Student: The target is a HigA family addiction module antidote protein from bacteria, the antitoxin half of a toxin–antitoxin pair.
Target sequence: MVRIPTHRQPTPPGEMLLEEFLLPMSITQRQLADAIHVPYQRINEIVNGRRGITPATALRLAKFFEVSPDFWMNLQLRWDLYQAQQSESHGLQNNKKQGACPHRQNSKWQFW
The binder is an antibody Fv, with a heavy-chain and a light-chain variable domain.
Starting sequences: VH: QVQLVQSGAEVKKPGASVKVSCRASGYTFTKYALHWVRQAPGQGLEWMGWSFPKDGRTNYTQKFQGRVTLTTDTSINTAYMELSRLRPDDTAVYYCARFRIYGDDEDYFNPWGQGTLVTVSS VL: QSVLTQPPSASGSPGQSVTISCTGTSNMTDRIVFLSWYQHHPGKAPKLMIYEVSKRPSGVPDRFSGSKSGNTASLTVSGLQAEDEADYYCNSLYRPFTWVFGGGTKLTVL

Predicted structure:
Amino acid sequence: MVRIPTHRQPTPPGEMLLEEFLLPMSITQRQLADAIHVPYQRINEIVNGRRGITPATALRLAKFFEVSPDFWMNLQLRWDLYQAQQSESHGLQNNKKQGACPHRQNSKWQFW
Amino acid sequence: QVQLVQSGAEVKKPGASVKVSCRASGYTFTKYALHWVRQAPGQGLEWMGWSFPKDGRTNYTQKFQGRVTLTTDTSINTAYMELSRLRPDDTAVYYCARFRIYGDDEDYFNPWGQGTLVTVSS
Amino acid sequence: QSVLTQPPSASGSPGQSVTISCTGTSNMTDRIVFLSWYQHHPGKAPKLMIYEVSKRPSGVPDRFSGSKSGNTASLTVSGLQAEDEADYYCNSLYRPFTWVFGGGTKLTVL
């Protein structure tokens, strides 16, 4: 009997920014945007999941929060791969394979 | 309507611990960090740390690392500050406060508790 | 040493203006937007007078004003009244997750 591993949804980067940083620190999105010299709308869209964290934004966040830029980029990468995996699974539901049933392959998308 | 009500004054001996409570009302307790600030006699205000009731995360100054424990009980909307290995220079009024979110047009609250005097003496 | 430096005292006569300074280290220049001023009367909780350098909360008289120049913030109290006699503290975000108060300024109304 084969155990199928379960996946956890990664934390969205905007949720991490809001819940792990802004709210506990008692600072606003407007204050953050001002402090790192970006438009407020960029921070708001990141927090609300409408915009990803680019490398340029990651550098500014990393400097302000005194963390590695890799922290922000890895959050975004995990999120982007999770979203792509969900999209690919939906697309595979619409596709049919005819003929051979190939060897079972590991279809899990994990960062290592 | 927003209130932070603290526990009463305490008298302690050096080496003991104290646990000050801060009961919140009038707002969603889990949405905001609670900060702890103290003032020793003849001294200024000193920021100690915060706790975040949603998940129990904390942060505090290096000065208090290893001696302060900040906790919350969301079932009764109460935050606690415990200070261990008390010294006479820990004699102070201890405040809990919800620091306002600066620039937040939607929610402008800066309530402070009434203060709790902790006296540490031989 | 305090990260936020205030004069230990200030004074003025009724009706005059007094300005209290708060100077951060150069490393805090980008973070001065988080600077607030608190009024503290002995035996009471501190009261927020100014936030974000220059903004007044509702219920604070407009004779209290704030400004900045570089890494120095200033609180100005105009039209001094007897009840303005108090300790005044600046406060700001210091490290990503910590806050700090200045050493405080005792304002005396002569």
What does the site look like?

Tutor: It is mostly helical. Target Phe21, Leu23, Pro24, Met25, Ile27, Ala35, Phe64 and Phe65 give it a greasy surface, Glu19, Glu20 and Glu66 add negative charge, and Arg30 adds positive charge. Ser26 to Thr28 form a loop. Residues are numbered sequentially along each chain. Nothing here has been tested at the bench: the structures and the binding outcomes are all computed. The starting design is the first reference.

Student: Take heavy-chain R57M/R100L with light-chain R95W. Arg57, in CDR-H2, bonds with Glu19 and Glu20, including a salt bridge to Glu20; Arg100, in CDR-H3, only grazes Ser26; light-chain Arg95, in CDR-L3, pairs with Glu66. How would these changes alter the interaction with the target?

Tutor: They are predicted to weaken it, so the reference stays. Met57 holds no lasting target contact. Leu100 gains contact with Ser26 and Ile27, and Trp95 rests against Glu66 without a salt bridge. Losing positive charge beside glutamates probably hurts, though the three changes can't be separated.

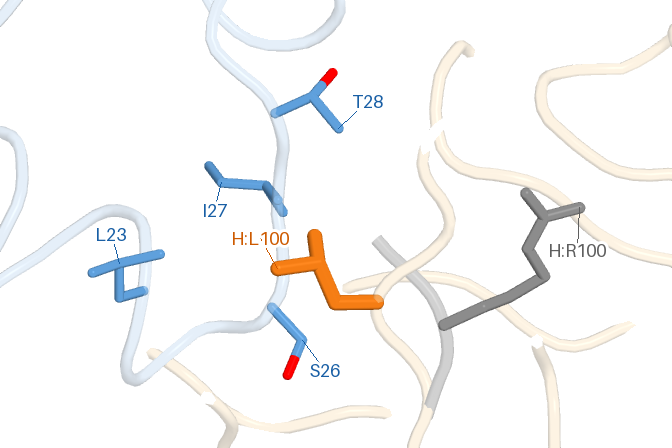
Heavy-chain R100L near target Leu23, Ser26, Ile27 and Thr28, with the old side chain gray, the new one orange and the target blue. Throughout, dashed lines are the polar contacts of just the one model drawn; a bond that most other predictions lack is treated as absent in the text.

Student: Next, light-chain F34Y. Phe34, in CDR-L1, sits against Ile27, Gln31, Ala35 and Phe64. Does the change bring about stronger binding than the reference's?

Tutor: No, predicted binding weakens by a large margin, and the reference stays. The model settles on no reliable arrangement, so there are no new contacts to read. Tyrosine keeps the ring but adds a polar hydroxyl, which may sit poorly in a largely greasy contact.

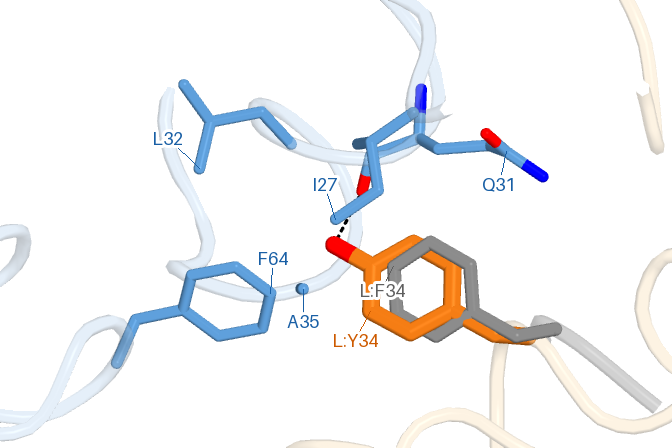
Light-chain F34Y near target Ile27, Gln31, Leu32, Ala35 and Phe64.

Student: Now heavy-chain F99H with light-chain E52L/W99Y. Heavy-chain Phe99, in CDR-H3, lightly meets Ser26. Glu52, in CDR-L2, hydrogen-bonds to Gln31. Light-chain Trp99, in CDR-L3, hydrogen-bonds to the backbone of Met25 and covers Ile27. Does this make the association less stable?

Tutor: Yes, much less stable by prediction, and the reference is kept. Again no dependable pose emerges. Leucine can't replace the side-chain hydrogen bond of Glu52, which may contribute, but the variant doesn't show which change matters most.

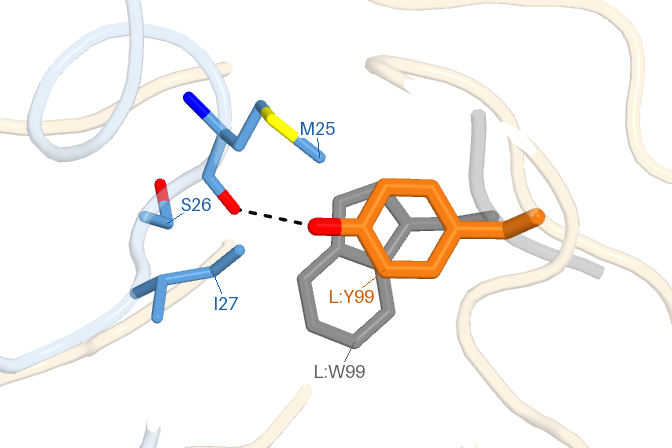
Light-chain W99Y near target Met25, Ser26 and Ile27.

Student: Consider heavy-chain Y102D. Tyr102, in CDR-H3, has no lasting target contact. Does the change leave the binder binding better or worse than the reference?

Tutor: Better, according to the prediction, so Y102D is carried forward in a new reference. Asp102 now touches Thr28. A small, polar side chain plausibly suits that polar neighbor better than a bulky ring does, and since this is a single change, the gain belongs to it.

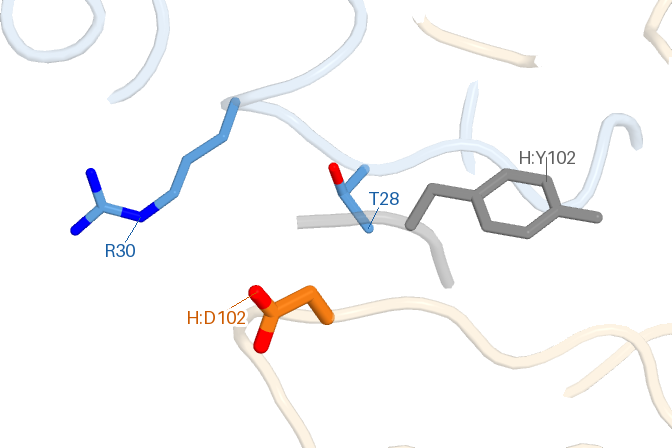
Heavy-chain Y102D near target Thr28 and Arg30, with the old binder laid onto the new pose.

Student: One position along, heavy-chain G103D. Gly103 has no side chain to offer and no steady target contact. Does the change raise binding?

Tutor: It doesn't; predicted binding is flat, and the reference, with Asp102, stays. Yet Asp103 does make contacts: it hydrogen-bonds to Thr28 and to the backbone of Gln29 and Arg30. The contacts alone don't explain why these bring no gain.

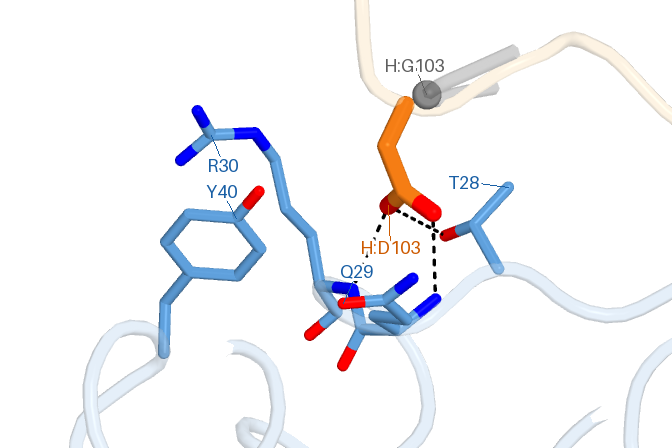
Heavy-chain G103D near target Thr28, Gln29, Arg30 and Tyr40.

Student: What about heavy-chain G103D/F109E with light-chain F97G? Gly103 and Phe109, both in CDR-H3, lack steady target contacts, while light-chain Phe97, in CDR-L3, covers Phe21 and Met25. How would this change the interaction?

Tutor: It would weaken it, the model predicts, and the reference stays. Asp103 again reaches Gln29 and Arg30, and Glu109 touches nothing steadily. Gly97 keeps only a trace of contact with Met25, and light-chain Leu93 also leaves Met25. The lost greasy cover is a likely factor, but this variant can't isolate it.

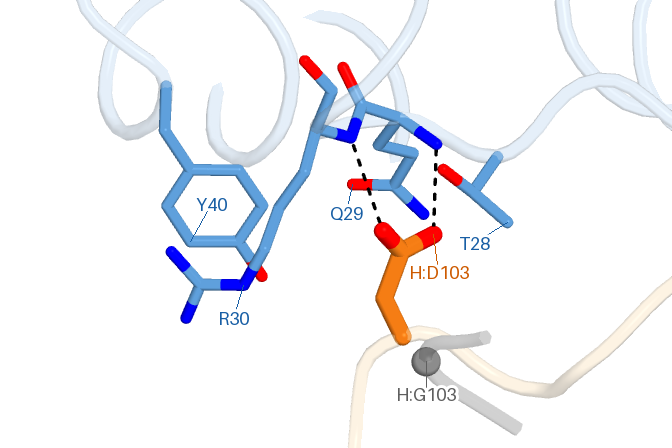
Heavy-chain G103D, from the variant that also carries F109E and light-chain F97G, near target Thr28, Gln29, Arg30 and Tyr40.

Student: Then heavy-chain K54H/F99N/D102H. Lys54, in CDR-H2, forms a salt bridge with Glu19; Phe99 skims Ser26; Asp102 touches Thr28. Does stronger binding result?

Tutor: No, predicted binding falls far below the reference, which is retained. No trustworthy pose is available to show new contacts. Histidine is a less dependable positive charge than lysine, so the pairing with Glu19 may suffer, but blame can't be divided among the three.

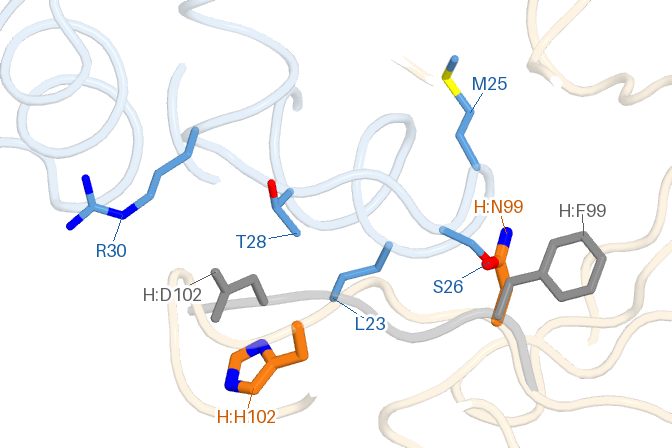
Heavy-chain F99N and D102H near target Leu23, Met25, Ser26, Thr28 and Arg30, with the variant laid onto the earlier design's pose.

Student: Try light-chain F97G by itself, taking away the ring that covers Phe21 and Met25. Does it make the association less stable?

Tutor: Yes, less stable by prediction, so Phe97 stays in the reference. Gly97 hardly reaches Met25, Leu93 loses its own contact there, and Glu52 loses its hydrogen bond to Gln31. Glycine has no side chain to cover this greasy patch, which probably accounts for much of the loss.

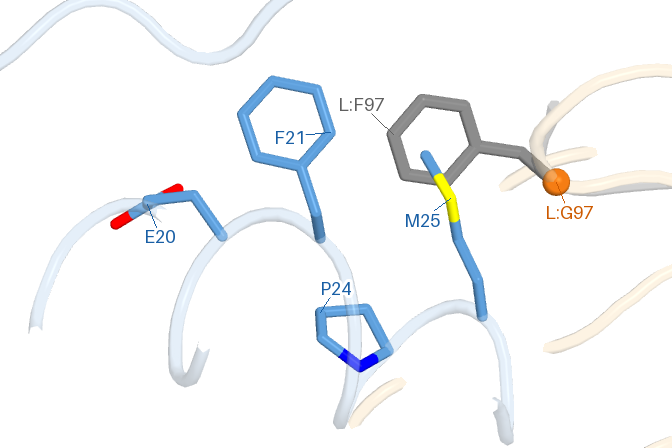
Light-chain F97G near target Glu20, Phe21, Pro24 and Met25.

Student: Next is heavy-chain A33V/W50I with light-chain P96R. Ala33, in CDR-H1, and Trp50, in CDR-H2, both rest on Pro24; light-chain Pro96, in CDR-L3, lies against Phe65 and Glu66. Is the result better or worse than the reference?

Tutor: Much worse, by prediction; the reference is unchanged. Val33 moves to Ser26, Ile50 meets Pro24 only faintly, and Arg96 finds no steady contact despite nearby Glu66. Heavy-chain Phe52 also leaves Pro24. Losing the broad aromatic surface of Trp50 may matter, but the changes are confounded.

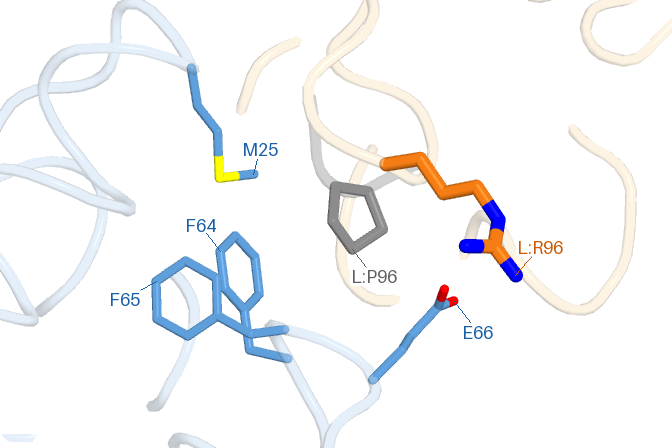
Light-chain P96R near target Met25, Phe64, Phe65 and Glu66.

Student: Now light-chain F34L/E52Y/L93K. Phe34 fills the space by Ile27, Gln31, Ala35 and Phe64, Glu52 hydrogen-bonds to Gln31, and Leu93 covers Met25. Does this raise binding?

Tutor: It doesn't; it is predicted to lower it greatly, and the reference stays. The model gives no reliable pose. Lysine's charge is a plausible mismatch for greasy Met25, though any of the three could be responsible.

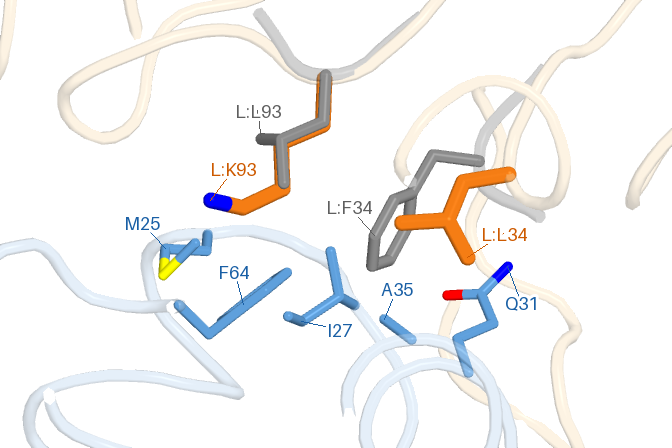
Light-chain F34L and L93K near target Met25, Ile27, Gln31, Ala35 and Phe64, with the variant laid onto the earlier design's pose.

Student: Take heavy-chain F99W, where Phe99 just reaches Ser26. How would it change the interaction?

Tutor: It likely wouldn't, on the model's account, so the reference keeps Phe99. Trp99 meets Ser26 just as lightly, while light-chain Trp99 loses its touch on that serine. One large aromatic replaces another at the edge of the contact, which fits a flat result.

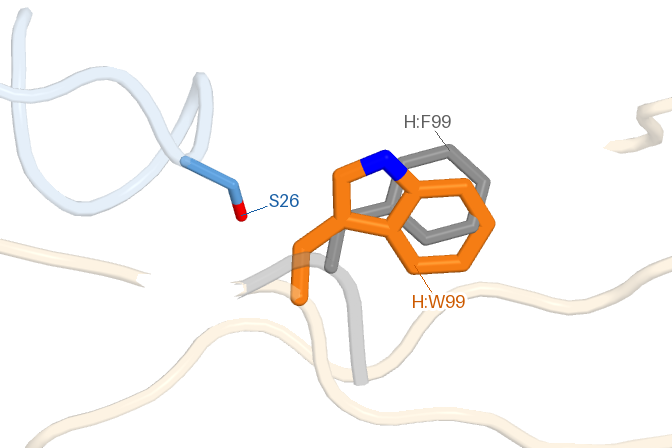
Heavy-chain F99W near target Ser26.

Student: And heavy-chain R100P, where Arg100 has only slight contact with Ser26? Does it bring stronger binding?

Tutor: No, binding is predicted to weaken greatly, and Arg100 stays. Pro100 has the same slight contact, while light-chain Val33 and Glu52 lose contacts with Gln31. Those losses hardly explain so large a drop. Proline also removes a positive charge, but the contacts don't show why that would matter.

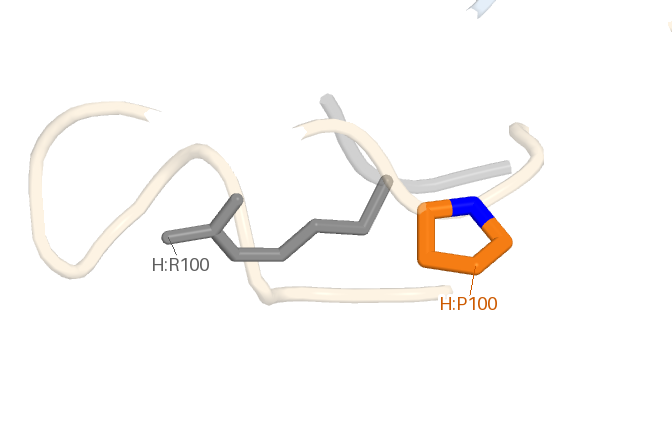
Heavy-chain R100P, with no target residue close enough to be drawn.

Student: Next, heavy-chain A33V/F99H with light-chain F97Y. Ala33 rests on Pro24, Phe99 brushes Ser26, and light-chain Phe97 covers Phe21 and Met25. Is the association less stable?

Tutor: Yes, far less stable by prediction; the reference holds. That is despite new hydrogen bonds from His99 to Ser26 and from Tyr97 to the backbone of Glu20. Tyr97 leaves Phe21, and heavy-chain His35 loses its hydrogen bond to Ser26. The contacts don't settle which change does the damage.

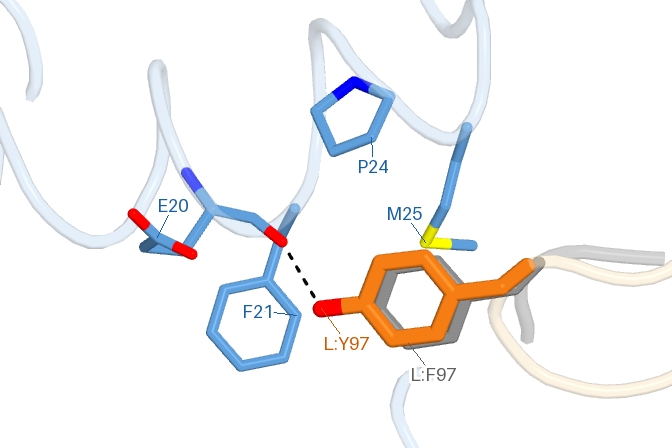
Light-chain F97Y near target Glu20, Phe21, Pro24 and Met25.

Student: Consider heavy-chain K31D/A33S/G103D. Lys31, in CDR-H1, scarcely meets Leu23, Ala33 rests on Pro24, and Gly103 has no steady contact. Better or worse than the reference?

Tutor: Better, the model predicts, so all three join Y102D. Ser33 hydrogen-bonds to the backbone of Pro24, Asp103 forms a salt bridge with Arg30, and Asp31 still scarcely meets Leu23. Opposite charges plausibly help at Arg30, but G103D alone is flat, so the gain can't be assigned to any one change.

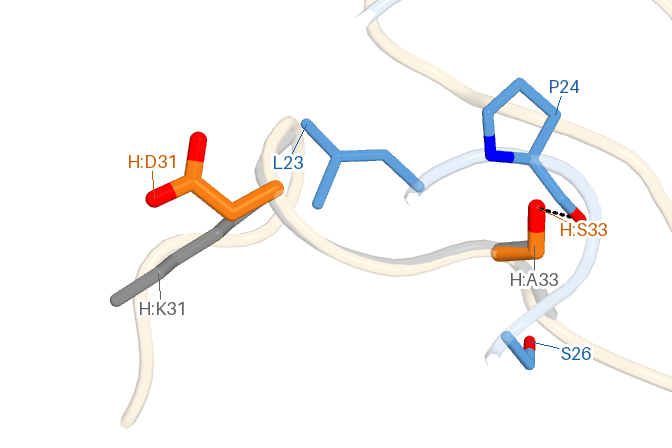
Heavy-chain K31D and A33S near target Leu23, Pro24 and Ser26.

Student: Which design is best overall, then?

Tutor: This last one, carrying heavy-chain K31D/A33S/Y102D/G103D with the light chain unchanged. It is predicted to bind far better than the starting design.
Final sequences: VH: QVQLVQSGAEVKKPGASVKVSCRASGYTFTDYSLHWVRQAPGQGLEWMGWSFPKDGRTNYTQKFQGRVTLTTDTSINTAYMELSRLRPDDTAVYYCARFRIDDDDEDYFNPWGQGTLVTVSS VL: QSVLTQPPSASGSPGQSVTISCTGTSNMTDRIVFLSWYQHHPGKAPKLMIYEVSKRPSGVPDRFSGSKSGNTASLTVSGLQAEDEADYYCNSLYRPFTWVFGGGTKLTVL

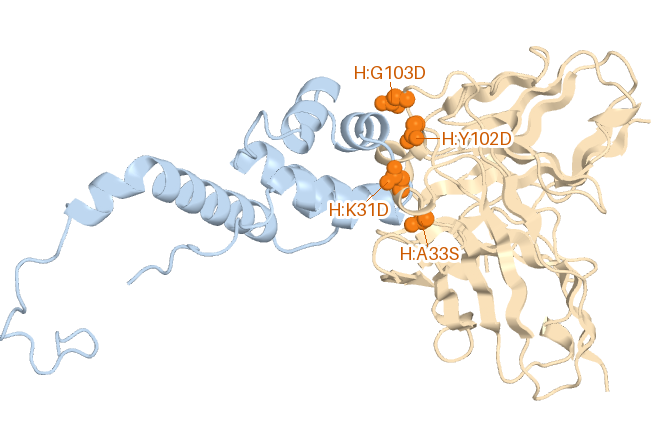
The whole final complex, with the target pale blue, the binder pale orange and the side chains that differ from the start as orange spheres.

Student: What does this target want from a binder?

Tutor: The predictions favor three things.

First, greasy cover. Light-chain Phe34 and Phe97 carry much of it: F34Y and F97G each hurt alone. Heavy-chain Trp50 and light-chain Leu93, Pro96 and Trp99 also line this surface, but their replacements are tried only in combinations.

Second, matched charge and polarity. Heavy-chain Lys54 and Arg57 face Glu19 and Glu20, and light-chain Arg95 faces Glu66; variants that replace them do worse, always with other changes present. Aspartate is favored at heavy-chain 102 and tolerated at 103, where it can reach Arg30. Small Ser33 appears in the best design, while Val33 appears only in poor combinations.

Third, care with CDR-H3. Avoid proline at heavy-chain 100. Position 99 accepts tryptophan in place of phenylalanine, while histidine and asparagine appear there only in failing combinations. Avoid, too, stripping the ring from light-chain 97 or adding a hydroxyl at light-chain 34. An extra hydrogen bond is no guarantee of a predicted gain, as G103D alone shows.